Minibinder mutations against an SMI1/KNR4 family protein from Nitrospirales

Target sequence: MSTLTAHGSFTFSSNTCLPRVYATEGEAVGARPFHTASQQRRLDAIEALLPLPGRYREANWNGEGAAPIPESAIQEARTFLQKLPATFPLPEVTPEPDGYLGLEWYANKWLLYVVSFNGKGALSCSGLMGPDRIYGTRYMDEGIPAEILDNITKVLR

Starting binder sequence: MKRAVLYVPLDEKGLSISGSGPESSDKINKLITKEFKEKIREKVKREKLSLDEIFDLILELFPGIADDEDITIKLKDLNKDNKRDRN

Computed backbone of the complex, before any changes:
């Protein structure tokens, strides 16, 4: 005798505890990768970081003859930030008077690193690591040069 | 303003000294007169100073810049940035 078959469903069953579909890397309908929520938040943060006030598109934006920041420099910075591993924090954006767009990681006056973009493919690197000073030009022929990642890590310690 | 940036690029035409924006320029120009900017430019050209020597010179000549935690000093060698375009 099965009088228990009229037992109702459990109202405290937690389907709401299993809400998220995990992103599947390398599996894309329509040939596009699916982003996790965390990846999308980072992409959104990158897009929020990059807009510049319109004056930086004009000559003399610093009052001393600064060159305009070209859109191509902003695009190069975007590409760089999209390739930057997510374990690295996003930098401060610093327009520069020579028409470069700088990305700065800053701990203090004597511990900082800047990667600057001119829209022509050059990554101008400048840094202070206590007594050590870093200057140089790099290129992203095969992604972000490991030296750049190492220098950012040194600032963030 | 959080930090002022003293920007010091070196190219084929020599050394330039400026702030990175209007507020940075105002702060920097109170600390380095136009006459001193010209003297530094002349010395760099005459003695062919390296970026490290230029950095040391700025720190020696301008303690107001060296001691201000809110001034970032950024030097850049623009000649090296153009090297790839020449090939």
């Amino acid at each position: 005798m099965s009088t228990l078959t009229a037992h109702g469903s459990f109202t405290f069953s937690s389907n709401t505890c299993l809400p998220r579909v995990y992103a599947t890397e390398g599996e894309a309908v329509g040939a596009r990768p699916f982003h996790t929520a965390s990846q999308q938040r980072r992409l959104d943060a990158i897009e929020a970081l990059l807009p510049l006030p319109g004056r930086y598109r004009e000559a003399n934006w610093n009052g001393e003859g600064a060159a305009p920041i070209p859109e191509s420099a902003i695009q190069e910075a975007r590409t760089f930030l999209q390739k930057l591993p997510a374990t690295f924090p996003l930098p401060e954006v610093t327009p520069e008077p020579d028409g470069y767009l700088g990305l700065e990681w800053y701990a203090n006056k004597w511990l900082l690193y800047v990667v600057s973009f001119n829209g022509k493919g050059a990554l101008s690197c400048s840094g202070l690591m206590g007594p050590d000073r870093i200057y140089g030009t790099r290129y992203m022929d095969e992604g972000i040069p490991a030296e750049i990642l190492d220098n950012i890590t040194k600032v963030l310690r | 303003m959080k930090r002022a940036v003293l920007y010091v690029p070196l190219d084929e035409k020599g050394l330039s000294i400026s702030g990175s924006g209007p507020e940075s320029s105002d702060k920097i120009n109170k600390l380095i007169t136009k006459e001193f900017k010209e003297k530094i430019r002349e010395k760099v050209k005459r003695e062919k100073l390296s970026l490290d020597e230029i950095f040391d010179l700025i720190l020696e000549l301008f303690p107001g810049i060296a001691d201000d935690e809110d001034i970032t000093i950024k030097l850049k060698d623009l000649n090296k940035d153009n090297k790839r375009d020449r090939n």

The structures and binding outcomes described here were all predicted by computation, and none was measured.

1. S16L/K80E ranked higher than the starting design and became the baseline. Neither position had made steady contact before. On the binder's second strand, L16 now grazed target P97 and D98, while E80, in a loop, grazed target T137 and Y139. Binder G19 lost its backbone hydrogen bond to target E64. Such light contacts did not clearly explain the gain.

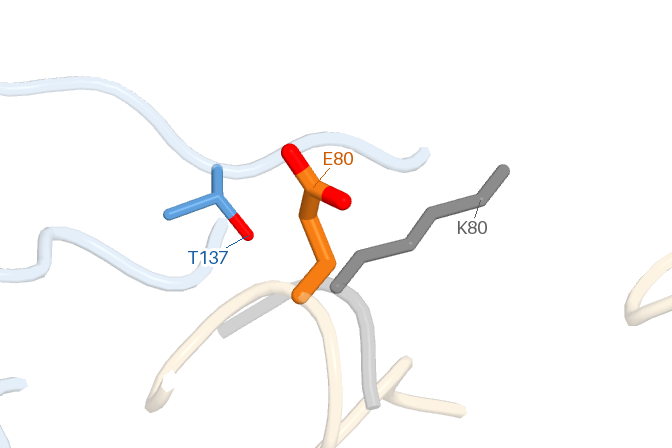
K80E beside target T137, with the old side chain gray, the new one orange and the target blue. Dashes in these pictures mark polar contacts in a single prediction; the text follows the consensus of the predictions, so the two can differ.

2. L78W/E80A ranked lower and was dropped. Loop residue L78 had packed against target Y100, but the bulkier tryptophan found no steady partner. A80 only brushed target T137, and binder R84 lost its salt bridge to target D141. Either mutation could have loosened this loop.

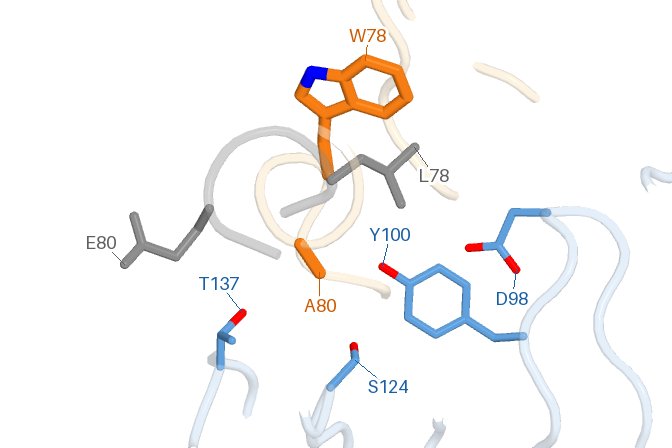
L78W/E80A with target D98, Y100, S124 and T137.

3. With L51I/D68W, the modelled interaction got much weaker, and the baseline stayed. In the third helix, I51 packed on target Y135 as leucine had. Loop residue W68 kept the backbone hydrogen bond to target K109, and binder A66 gained packing on target W110. The contacts left the drop unexplained.

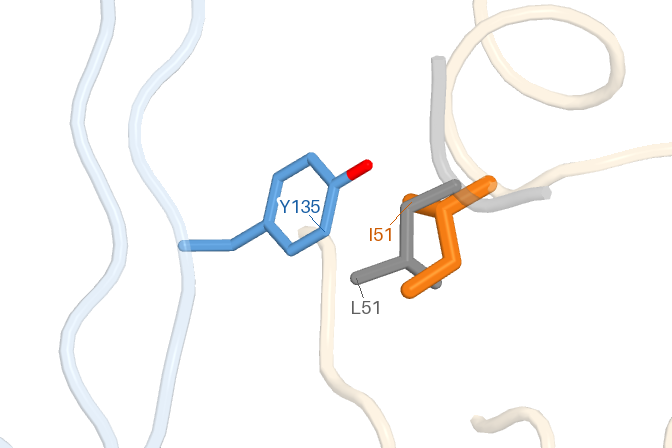
L51I beside target Y135.

4. T72Y/K76Y, both on the third strand, ranked far worse and was discarded. Y72 packed on target L112 and V114, where threonine had made little contact, and binder K74 gained contacts with target E96 and S116. However, Y76 gave up the lysine's salt bridges to target E96 and D98. Losing a positive charge beside this acidic pair may have outweighed the gains.

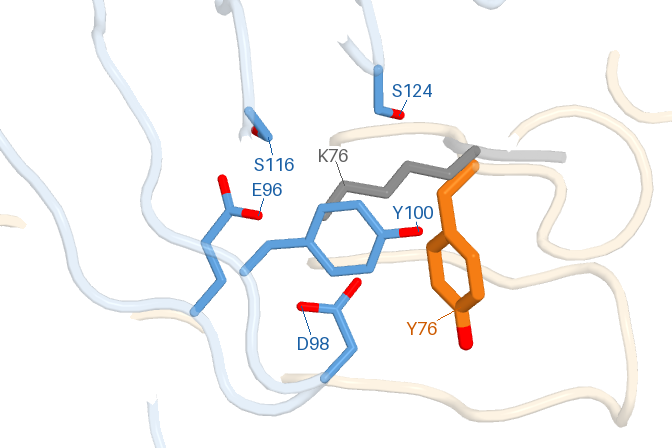
K76Y with target E96, D98, Y100, S116 and S124.

5. P9I/L51I/D81K was predicted to be advantageous and became the baseline. On the first strand, I9 packed against target D98, whereas proline had lacked a steady contact. I51 stayed on target Y135, and binder G19 regained its bond to target E64. The gain came although K81 gave up the aspartate's hydrogen bonds to target Y100 and T137, and binder R84 lost its contacts with target Y139 and D141. The presence of L51I here suggested that D68W had been the liability in mutant 3.

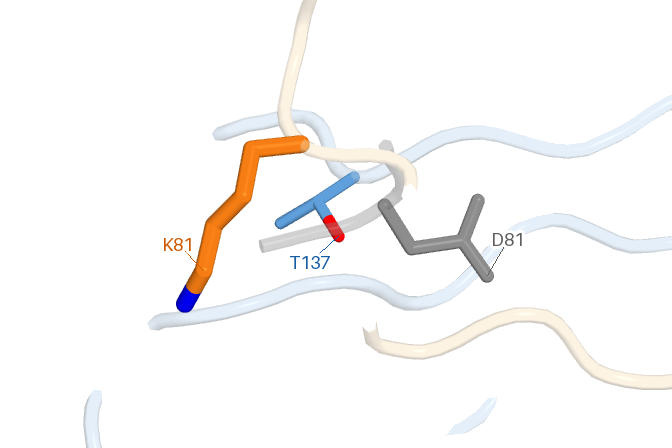
D81K near target T137, with the old binder laid onto the new pose.

6. I9D/A66E/K74R ranked far lower and was not kept. R74 retained the lysine's contacts with target E104 and V114 and added bonds to target T94 and E96. E66 packed on target W110, where alanine had bonded through its backbone to target K109. D9, however, put a negative charge beside target D98, a plausible source of repulsion, and binder L16 lost its packing on target P97 and D98.

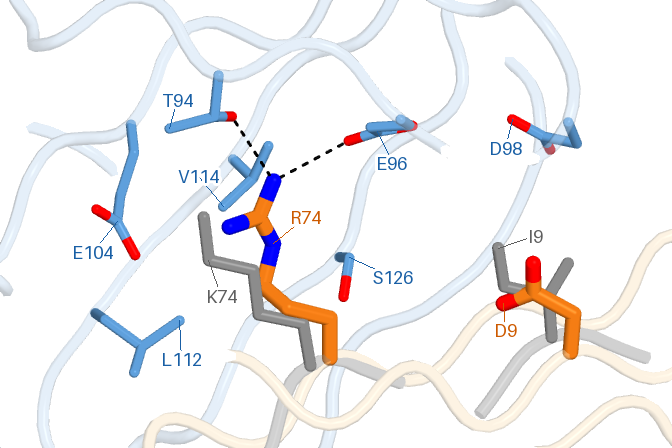
K74R and I9D with target T94, E96, D98, E104, L112, V114 and S126.

7. The modelled interaction got weaker with S18H/P22N, leaving the baseline unchanged. S18, on the second strand, had hydrogen-bonded to target N62 and E64. Histidine bonded only to the E64 backbone, and neighboring binder G19 lost its backbone bonds to both residues. In the first helix, N22 retained little of the proline's packing on target N62. The larger side chain at 18 may have crowded this target loop.

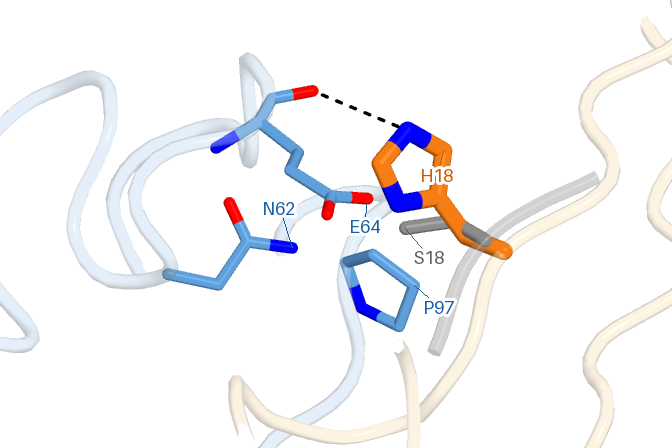
S18H with target N62, E64 and P97.

8. S25V/L75P/K83N ranked better and was carried forward as the baseline. In the first helix, V25 packed on target N62 as well as E64. On the third strand, P75 lost the backbone hydrogen bond to target S126 but added target L128 to its packing on Y135. Previously uninvolved, position 83 now rested against target R138, and binder K76 gained packing on target Y100. Broader packing may have offset the lost bonds, which included that from binder G19 to target E64.

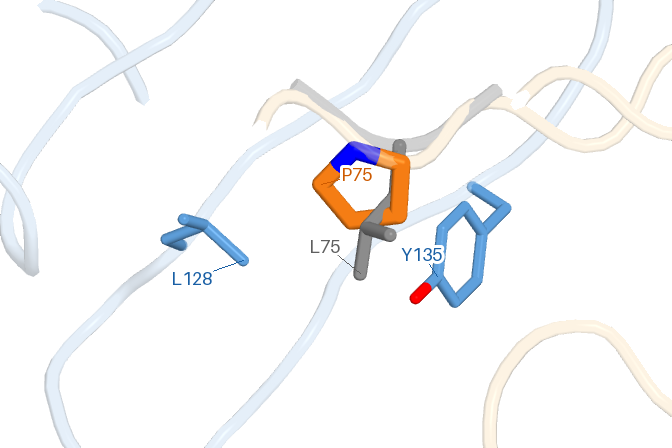
L75P against target L128 and Y135.

9. P22G/T72S/K74Y ranked worse and was set aside. Glycine removed the packing on target N62, and S72 lost the threonine's packing on target K109. Y74 hydrogen-bonded to target E96 and S116 but could not replace the lysine's salt bridge to target E104. The smaller side chains and the lost charge could each have contributed.

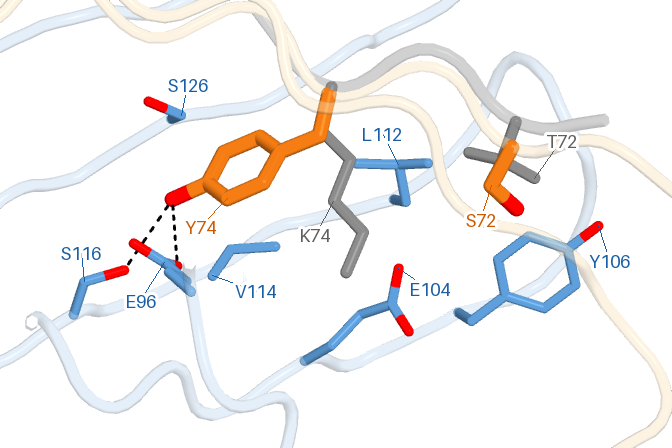
K74Y and T72S with target E96, E104, Y106, L112, V114, S116 and S126.

10. S18T/D26E/N29R was predicted to be tolerated, ranking level with the baseline, which was retained. T18 preserved the serine's hydrogen bonds to target N62 and E64, consistent with a small hydroxyl side chain fitting here. Position 26 still made no steady contact. In the first helix, R29 turned a hydrogen bond to target E64 into a salt bridge, while binder K74 lost its packing on target V114.

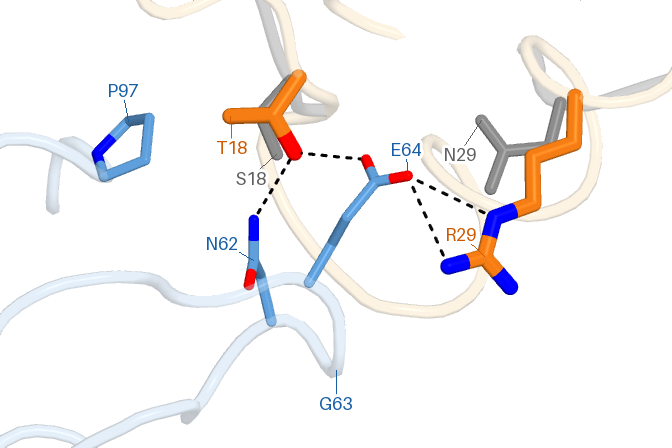
S18T and N29R with target N62, G63, E64 and P97.

11. Y7H/G21S left the ranking essentially unchanged and was not adopted. On the first strand, histidine packed against target E96 and P97 just as tyrosine had, suggesting that either flat ring could cover this patch. Loop residue S21, like glycine, only skimmed target N62.

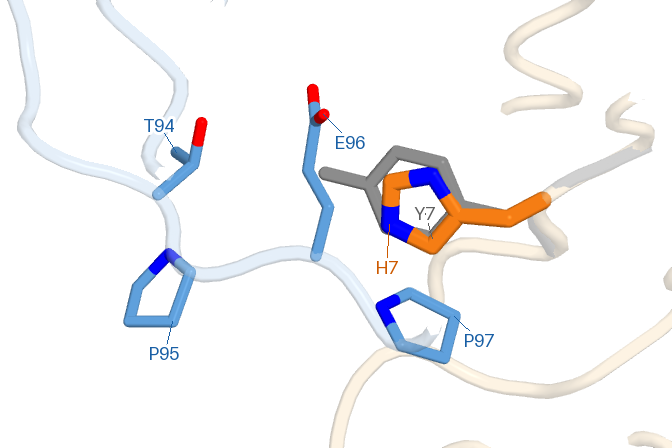
Y7H with target T94, P95, E96 and P97.

12. S18Y/D56I/I71E was predicted to be severely damaging and was dropped. The mutant could not be placed confidently on the target, so its contacts were unknown. It replaced the serine that bonded to target N62 and E64, the third-helix aspartate that paired with target R133, and the isoleucine whose backbone bonded to target K109. Crowding at 18 and the lost charge at 56 were plausible causes.

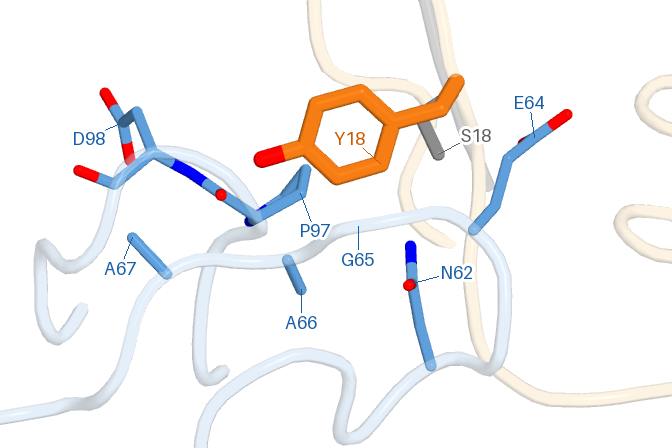
S18Y laid onto the earlier design's pose, with target N62, E64, G65, A66, A67, P97 and D98.

13. L16K/K76S/E80P made the modelled interaction far weaker, so the baseline stood. K16 traded packing on target P97 and D98 for a hydrogen bond to the P97 backbone. S76 lost the salt bridges to target E96 and D98, echoing mutant 4, along with packing on target Y100. E80 had packed on target Y135 and G136 and paired backbone to backbone with T137. Proline, which lacks a backbone NH, kept none of this.

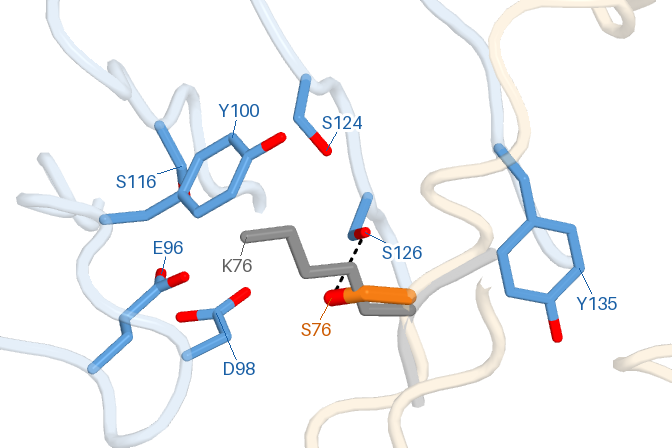
K76S with target E96, D98, Y100, S116, S124, S126 and Y135.

14. S20Y/I71D/K74Y ranked much lower and was discarded. Loop residue Y20 gained a hydrogen bond to target Y56 and packing on target P95. Y74 lay across target L112, V114, S126 and L128, but again lacked the salt bridge to target E104. Binder D71 and I65 both lost their backbone bonds to target K109. The added aromatic contacts apparently did not make up for these polar ones.

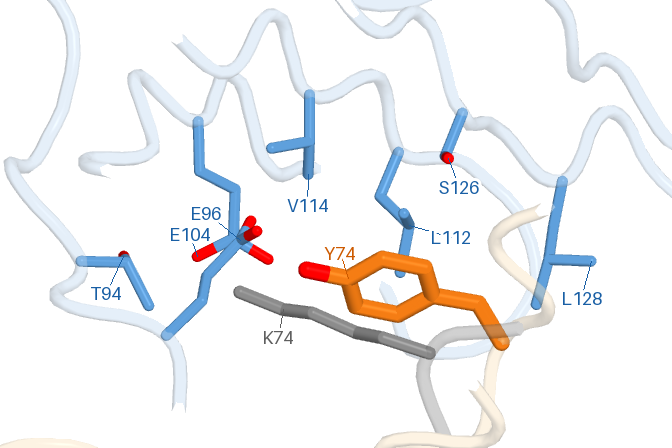
K74Y with target T94, E96, E104, L112, V114, S126 and L128.

15. R3Q/L16N/I17K ranked far worse and was not kept. Near the N-terminus, neutral Q3 lost the arginine's salt bridges to target E92 and E104 and most of its contact with target Y106. N16 no longer packed on target P97 and D98, which K17 only brushed. Binder S18 and G19 also lost their hydrogen bonds to the target loop, suggesting that the second strand had been unsettled.

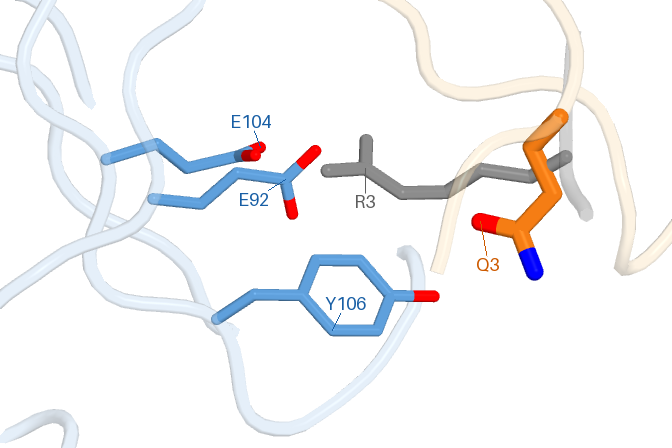
R3Q with target E92, E104 and Y106.

The best design was mutant 8, which ranked far above the start and had a confidently predicted interface. It carried P9I/S16L/S25V/L51I/L75P/K80E/D81K/K83N.

Final binder sequence: MKRAVLYVILDEKGLLISGSGPESVDKINKLITKEFKEKIREKVKREKLSIDEIFDLILELFPGIADDEDITIKPKDLNEKNNRDRN

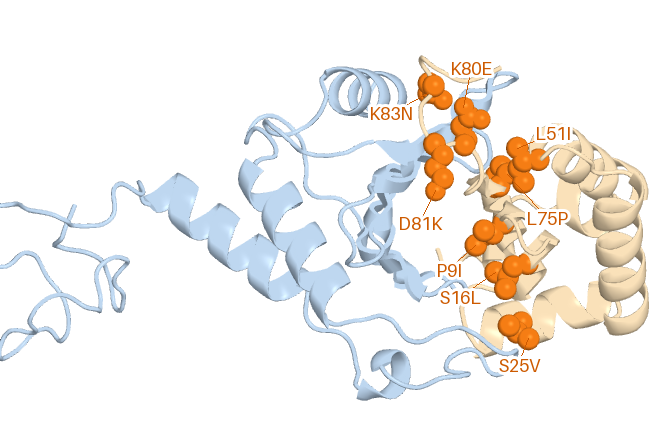
The final complex, with the target pale blue, the binder pale orange and side chains that differ from the start as orange spheres.

Because mutations came in groups, the preferences at single positions are inferences. The predictions favor positive binder residues facing the target's acidic surface: R3 at E92 and E104, K74 at E104, and K76 at E96 and D98. They favor nonpolar side chains at binder 9 and 16 beside target P97 and D98, a flat ring at 7, and serine or threonine at 18 for target N62 and E64, with P22 and V25 packing nearby.

Elsewhere, the favored model places binder I51, F55, L59 and P75 on the patch formed by target W110, L128 and Y135, with binder D52 and D56 paired to target R133. Binder L78 rests on target Y100, and the binder's backbone bonds to target K109 from positions 65, 66, 68 and 71 and to target T137 from 80.

The predictions argue against neutralizing binder 3, 74 or 76, even for extra aromatic packing. They also disfavor acidic residues at 9 or 71, polar residues at 16, rings at 18, tryptophan at 68 or 78, and proline at 80.